A glutamate on one helix of rice autophagy-related protein 8D is the landmark of this site: all three CDR loops of our starting nanobody hydrogen-bond to it.

Target: MKPRPFKEEFTLEERAKESAAMIASYPDRIPVIVEKFSRSNLPEMEKRKYLVPCNMPVGQFIFILRSRLHLSPGTALFVFVNNTLPQTAQLMGSVYESYKDEGDGFLYLCYSSEKTFG

Starting nanobody: QVQLVETGGGLVQPGGSLRLSCTASGFPFIFFSMNWVRQAPGKGLEWLSRISVVRGEKKYADSVKGRFTISRDNAKNTLYLQMNSLQPDDTAVYFCARSTKGDSPSISGLESWGQGTQVTVSS

This is the structural model for those sequences.
């Protein structure tokens, strides 16, 4: 059974309230939602909500996601924001400032086994 | 629906200080990086300062670094600019603006502007 998308499961008010509380409590971190691209055959993420250090490189966060998905070394994992692949050297804080949802304050990432989105 | 209202401008002597306020409504203020910009008479827009969402990181143009301090109060939806050691060259209309995206300290990354508040530095 697939979990419902985070935006469908929770109202805008609930999501905004939660992200605002996270930002207020942890100013050096960013609130991130990580969800599987629906057509991908990768495993579903057990935990989809993350509080990520702002100075963590994207590449390091992808490594963490590979671990949590228990992916074998040969399995492809691509992580998208706004249908683009962020550079692995870019900091997660910079990605957040560029791509956060301005209504609810979360950064939404999507993962897939394929390099092209859509 | 987005509204930004600047207040606190006025006439001040050289060497003086002022604190500007910008009250925001119509959008979730806490999720936006905020900026101060000014326009001196007969000049273009000059970006002055930004305070980010992440860490509340503050950036300043060289022209004001060390003299101006940006801050925000998210509970009051208010952005501030403390201006010290004011000189006649600081005479301008001061605007607050929210960022569209990114960390870049530039005019091109700004949207939604207030009407501005006049600051005049004169003996």
């Amino acid at each position: 059974m697939k979990p419902r998308p985070f935006k469908e499961e929770f109202t805008l008010e609930e999501r905004a309230k939660e992200s605002a509380a996270m930002i207020a409590s942890y100013p050096d971190r960013i609130p991130v939602i990580v969800e599987k691209f629906s057509r991908s055959n990768l495993p579903e993420m057990e935990k989809r909500k993350y509080l990520v250090p702002c100075n963590m490189p994207v590449g390091q966060f992808i490594f963490i996601l590979r671990s949590r998905l228990h992916l074998s070394p040969g399995t492809a994992l691509f992580v998208f924001v706004n249908n683009t692949l962020p550079q692995t050297a870019q900091l997660m804080g910079s990605v957040y400032e560029s791509y956060k949802d301005e209504g609810d304050g979360f950064l939404y990432l999507c993962y897939s086994s394929e390099k092209t989105f859509g | 629906q987005v509204q930004l209202v600047e207040t606190g401008g006025g006439l001040v002597q050289p060497g003086g200080s002022l604190r500007l306020s910008c009250t925001a409504s119509g959008f979730p203020f806490i999720f936006f990086s905020m900026n101060w910009v000014r326009q001196a008479p007969g000049k273009g827009l000059e970006w002055l300062s930004r305070i980010s969402v992440v860490r509340g990181e503050k950036k300043y143009a060289d022209s004001v670094k060390g003299r101006f301090t940006i801050s925000r109060d998210n509970a009051k939806n208010t952005l501030y600019l403390q201006m010290n050691s004011l000189q006649p060259d600081d005479t301008a209309v001061y605007f607050c603006a929210r960022s569209t995206k990114g960390d870049s300290p530039s005019i091109s990354g700004l949207e939604s502007w207030g009407q501005g508040t006049q600051v005049t530095v004169s003996s």

Every structure and outcome here comes from computation, not experiment. Residues are numbered sequentially along each chain, not by an antibody scheme.

That glutamate is the target's Glu97. Nearby, binder Phe31 lies between a target helix (Ala16, Ser19, Ala20, Ile23) and loop (Gly103 to Gly105). In CDR3, binder Asp103 and Glu111 sit near like charges, target Glu97 and Glu102 respectively. Each design modifies the current lead, initially this nanobody.

## Design 1: Along CDR3

Predicted affinity for the T100G, D103E, L110A, E111D variant stays about the same. One carbon longer than aspartate, binder Glu103 hydrogen-bonds to target Ser94 and rests against Glu97. However, binder Asp111 remains near target Glu102, and binder Phe31 loses a backbone hydrogen bond to target Lys100. The other two swapped positions have little or no contact. Gains and losses may cancel.

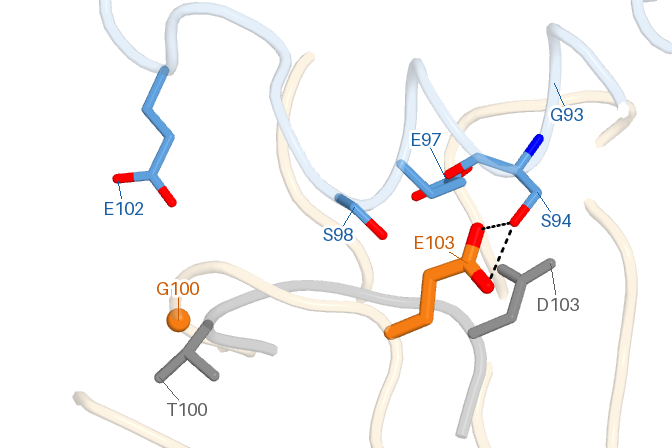
D103E and T100G near target Ser94, Glu97 and Glu102, with old side chains gray, new ones orange and target residues blue. Throughout, dashed lines are the polar contacts of just the one model drawn; the text follows the consensus of the predictions, so the two can differ.

## Design 2: Lysine to arginine

When K101R is introduced into the current lead, predicted binding holds steady. The lysine only grazes target Glu97 and Ser98, whereas arginine lies against Ser98 and Glu102 and hydrogen-bonds to the Lys100 backbone. Binder Arg55 loses its salt bridge with target Asp28, perhaps offsetting this.

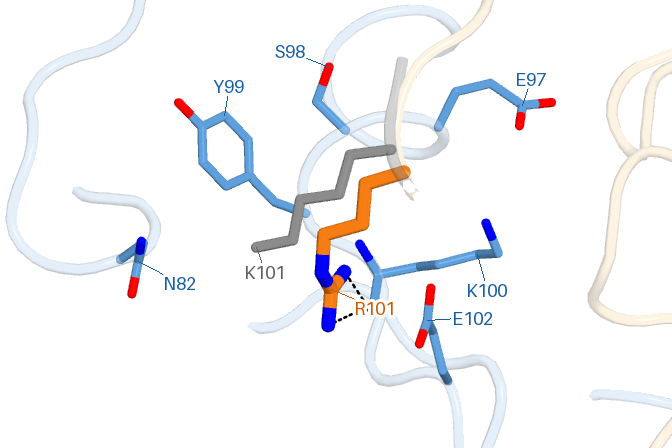
K101R beside target Ser98, Lys100 and Glu102.

## Design 3: Valine to isoleucine

V54I probably makes no difference to computed binding. In CDR2, valine touches target Cys54, Tyr96 and Glu97, and the larger isoleucine also reaches target Ile30 and Gly93. In exchange, binder Val53 loses its backbone hydrogen bond to Glu97, and binder Arg55 its salt bridge.

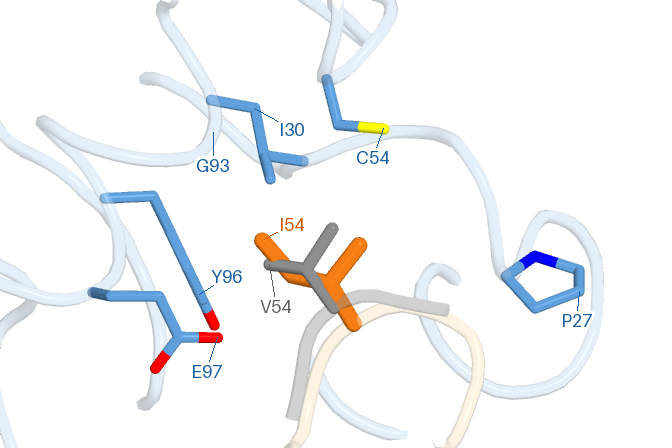
V54I among target Ile30, Cys54, Gly93 and Tyr96.

## Design 4: Charges in CDR3

Here K101R, D103E, G109A and E111N raise predicted binding slightly, and this design becomes the current lead. Binder Arg101 engages target Ser98 through Lys100 and Glu102, while binder Glu103 again reaches target Ser94. Binder Ala109 and Asn111 make no lasting contact, but asparagine removes a negative charge near target Glu102. Reduced repulsion may help, though no single swap can be credited.

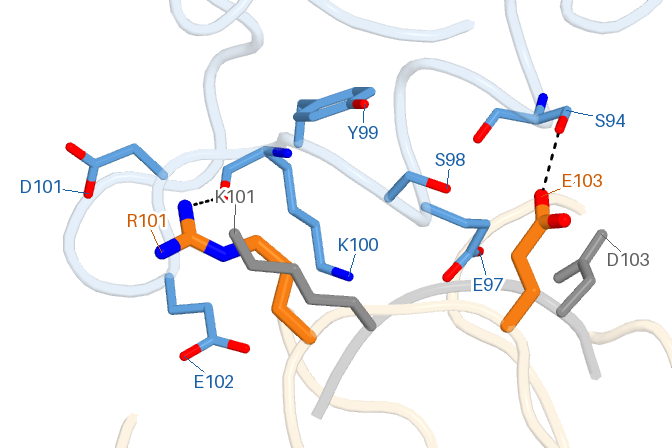
K101R and D103E with target Ser94 and Glu97 through Glu102.

## Design 5: CDR1 and CDR3

With F31N, F32R and G102R, the binder's modelled hold loosens greatly. No reliable pose emerges, so we can reason only from the old contacts. The swaps remove binder Phe31's broad packing and Phe32's contact with target Glu102. They also add bulk at binder Gly102, whose backbone pairs with that of target Glu97. Any of these could matter.

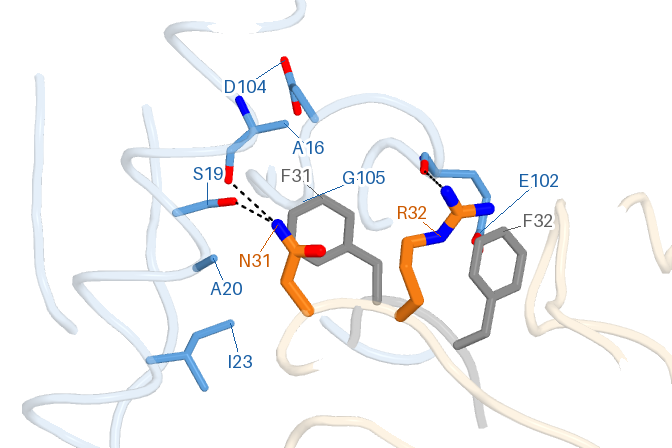
F31N and F32R with target Ala16, Ala20, Ile23 and Glu102.

## Design 6: All three loops

The swaps are F31H, V53H, R55L and E103L, and the predicted hold is far looser. Again the binder cannot be placed with confidence. Polar histidines replace hydrophobic side chains that lie against the target, while leucines cannot reproduce the salt bridge to target Asp28 or the hydrogen bond to Ser94. These possible costs cannot be separated.

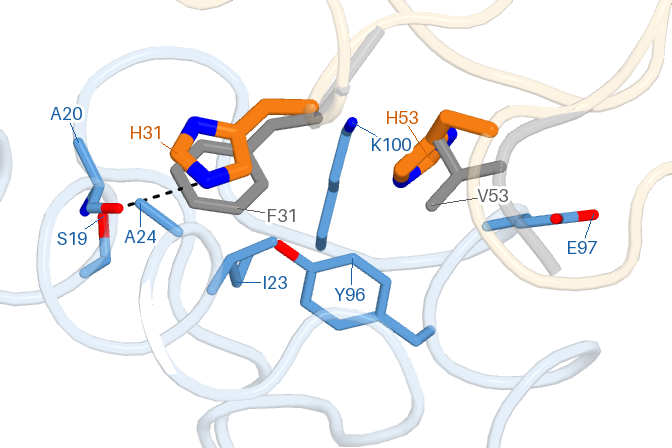
F31H and V53H near target Ile23, Tyr96 and Glu97, with the old binder laid onto the new pose.

## Design 7: Arginine to lysine

Predicted affinity for the R101K variant goes up slightly, making it the current lead. Lysine keeps the contacts with target Ser98, Lys100 and Glu102, but gives up Tyr99 and a backbone hydrogen bond to Glu102. The contacts do not explain the gain.

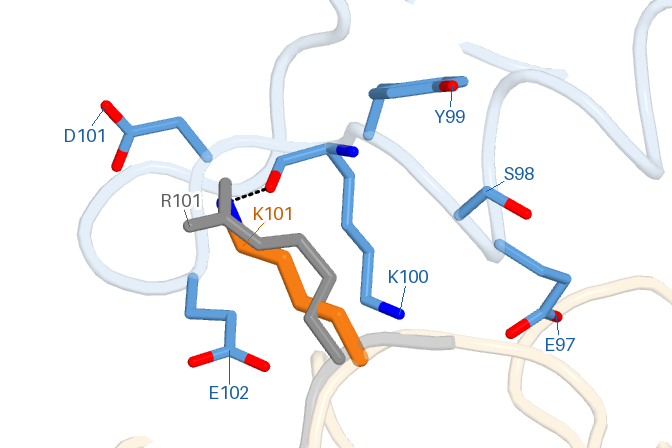
R101K beside target Ser98, Tyr99, Lys100 and Glu102.

## Design 8: CDR2 and CDR3

When V54I, K101R, S104E and S108G enter the current lead, computed binding holds steady. Binder Arg101 adds a salt bridge to target Glu102, and binder Ile54 occupies valine's patch, but Val53 beside it loses its hydrogen bond to target Glu97. Binder positions 104 and 108 make no stable contact before or after.

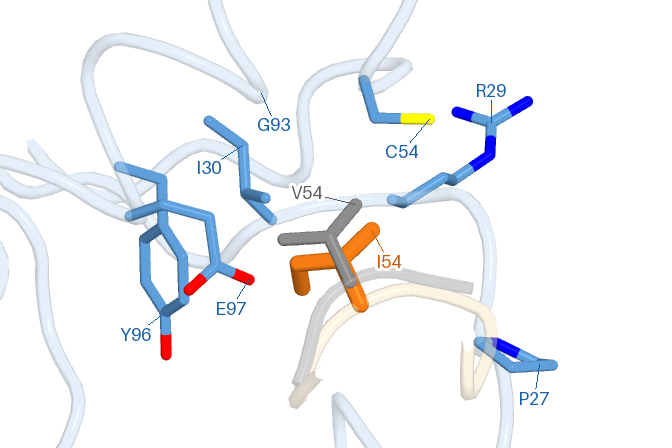
V54I with target Ile30, Cys54, Tyr96 and Glu97.

## Design 9: A histidine in CDR1

Together, P28H, V54I, K101R and I107V probably leave predicted binding unchanged. Binder Pro28 only brushes target Glu102 and Gly103, whereas histidine leans on target Ala16. Meanwhile, the hydrogen bonds from binder Val53 and Glu103 disappear. Binder position 107 stays out of the interface.

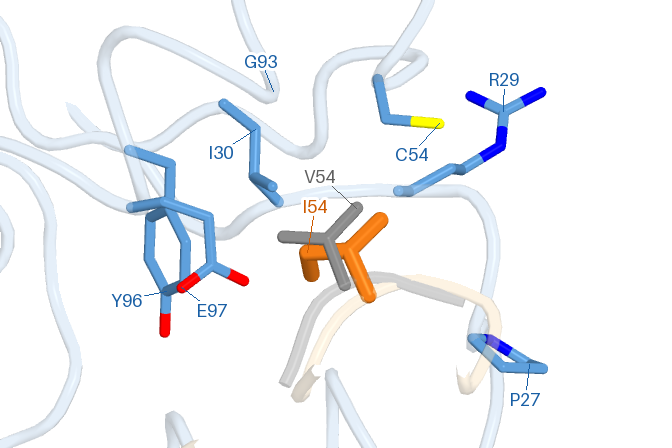
V54I near target Pro27, Ile30, Cys54 and Tyr96.

## Design 10: One swap per loop

Here P28H, V54I and K101R keep modelled binding steady. Binder His28 again meets target Ala16, and the same two hydrogen bonds vanish, so omitting I107V matters little. Binder Arg101 now hardly reaches the target, a warning against trusting any one pose of a flexible side chain.

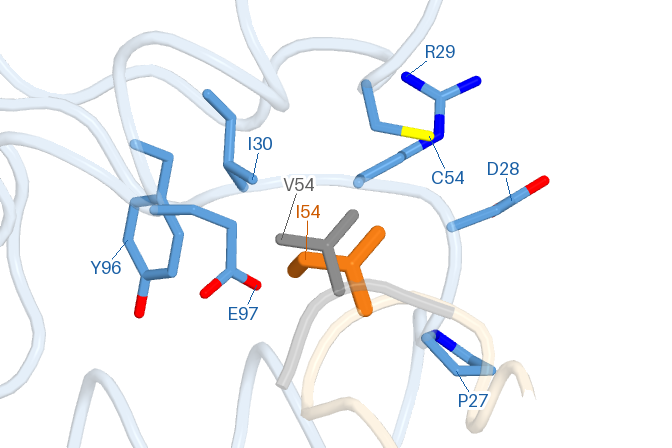
V54I near target Asp28, Ile30, Cys54 and Tyr96.

## Design 11: Arginine to tyrosine

With R55Y, the binder's predicted hold loosens. Tyrosine preserves the backbone pairing with target Pro27 and rests against that proline, but gives up arginine's contacts with target Asp28 and Cys54. Binder Val54 also stops packing against target Glu97. A flexible, positive side chain plausibly suits this acidic spot better than a neutral ring.

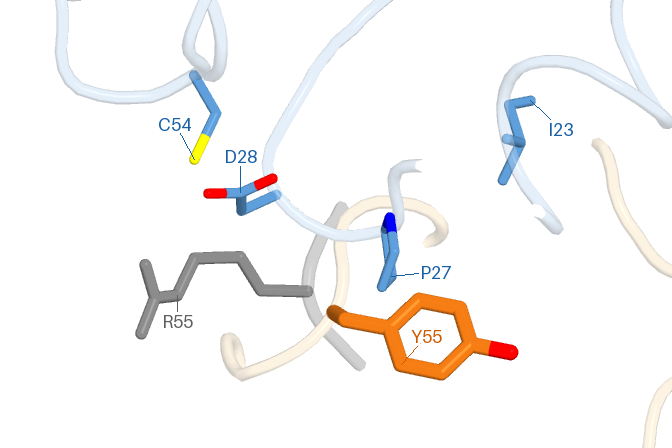
R55Y beside target Ile23, Pro27, Asp28 and Cys54.

## Design 12: A glutamate in CDR3

The swaps are V54I, K101R and S104E, and the expected hold is neither tighter nor looser. As in design 8, binder Arg101 gains a salt bridge to target Glu102 while binder Val53 loses its bond to target Glu97. The new glutamate finds no consistent partner.

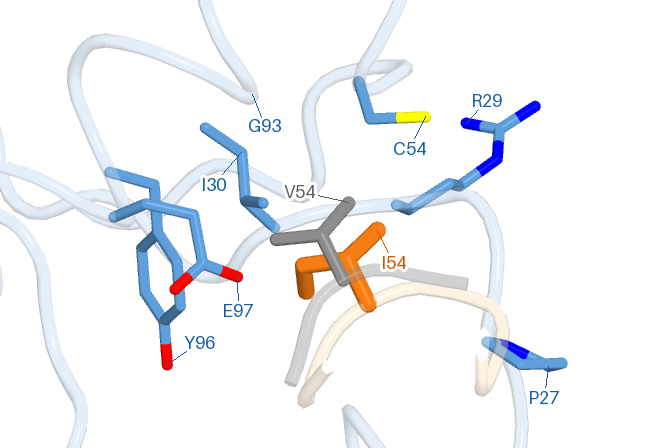
V54I among target Ile30, Cys54, Tyr96 and Glu97.

## Design 13: Replacing a CDR3 proline

Predicted affinity for the V54I, K101R, P105V variant goes up, and it becomes the current lead. Binder Ile54 adds target Gly93 to valine's packing partners, although binder positions 53 and 54 lose their backbone bonds to target Glu97. Binder Arg101 hydrogen-bonds to the backbones of target Ser98 and Lys100 and forms a salt bridge with Glu102.

Binder position 105 has no regular contact as either residue. Since V54I and K101R also occur together in neutral designs, replacing proline may let CDR3 settle differently, but P105V is never tested alone.

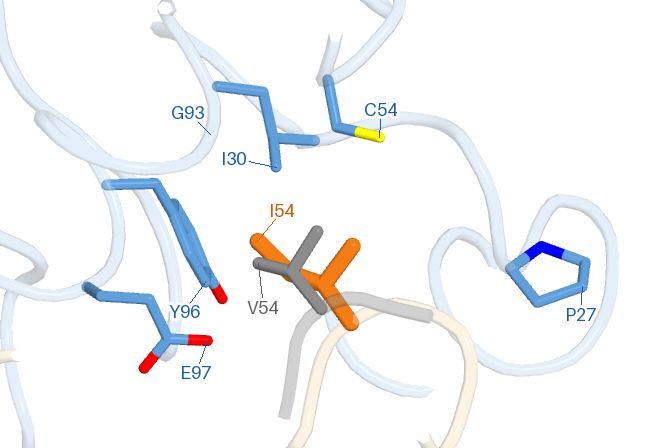
V54I among target Ile30, Cys54, Gly93, Tyr96 and Glu97.

## Design 14: Rings and arginines

F31N, F32Y, R55E and R101S are predicted to impair binding severely, and no dependable pose remains. The binder loses the Phe31 ring and the salt bridge to target Glu102, and gains an acid at the position that faces target Asp28 in the current lead. Lost packing and charge repulsion are both plausible causes.

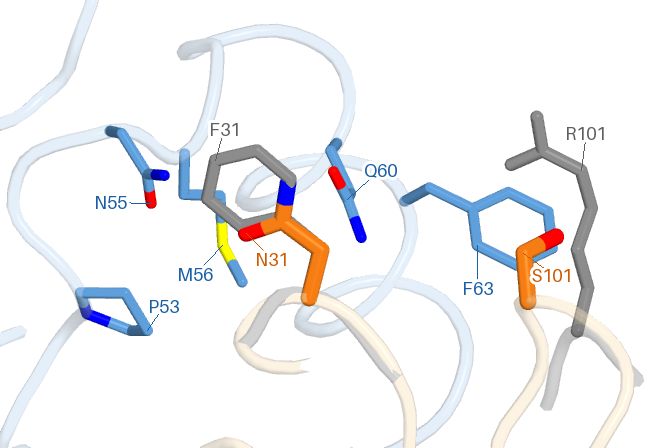
F31N and R101S near target Pro53, Met56 and Phe63, with the old binder laid onto the new pose.

## What this target wants

Design 13 is the best overall, carrying V54I, K101R, D103E, P105V, G109A and E111N. Its predicted binding is far better than the starting nanobody's, and its interface is modelled with moderate confidence.

Final nanobody: QVQLVETGGGLVQPGGSLRLSCTASGFPFIFFSMNWVRQAPGKGLEWLSRISVIRGEKKYADSVKGRFTISRDNAKNTLYLQMNSLQPDDTAVYFCARSTRGESVSISALNSWGQGTQVTVSS

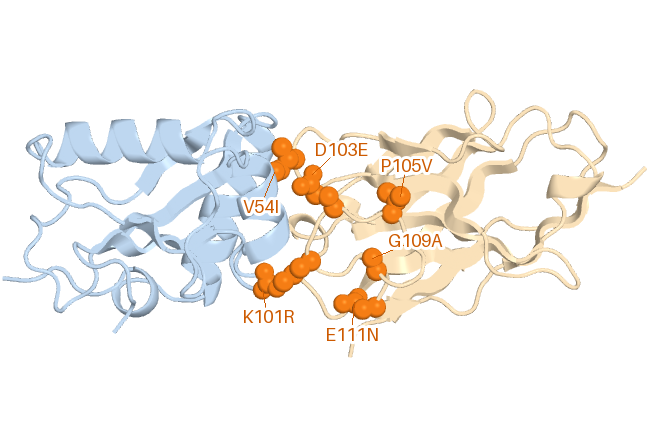
The final complex, with the target pale blue, the binder pale orange and side chains that differ from the start as orange spheres.

The predictions favor a binder with phenylalanine at 31 against the target's Ala16 to Ile23 helix, valine or isoleucine at 54 against target Ile30, Cys54 and Tyr96, and arginine at 55 beside target Asp28. In CDR3, they favor lysine or arginine at 101 near target Glu102, glycine at 102 pairing with target Glu97, and glutamate at 103 reaching target Ser94. A neutral residue at binder position 111 may also suit this acidic surface.

Avoid tyrosine at binder position 55, and be wary of replacing Phe31. Every large predicted loss includes a polar swap there, though always alongside other swaps.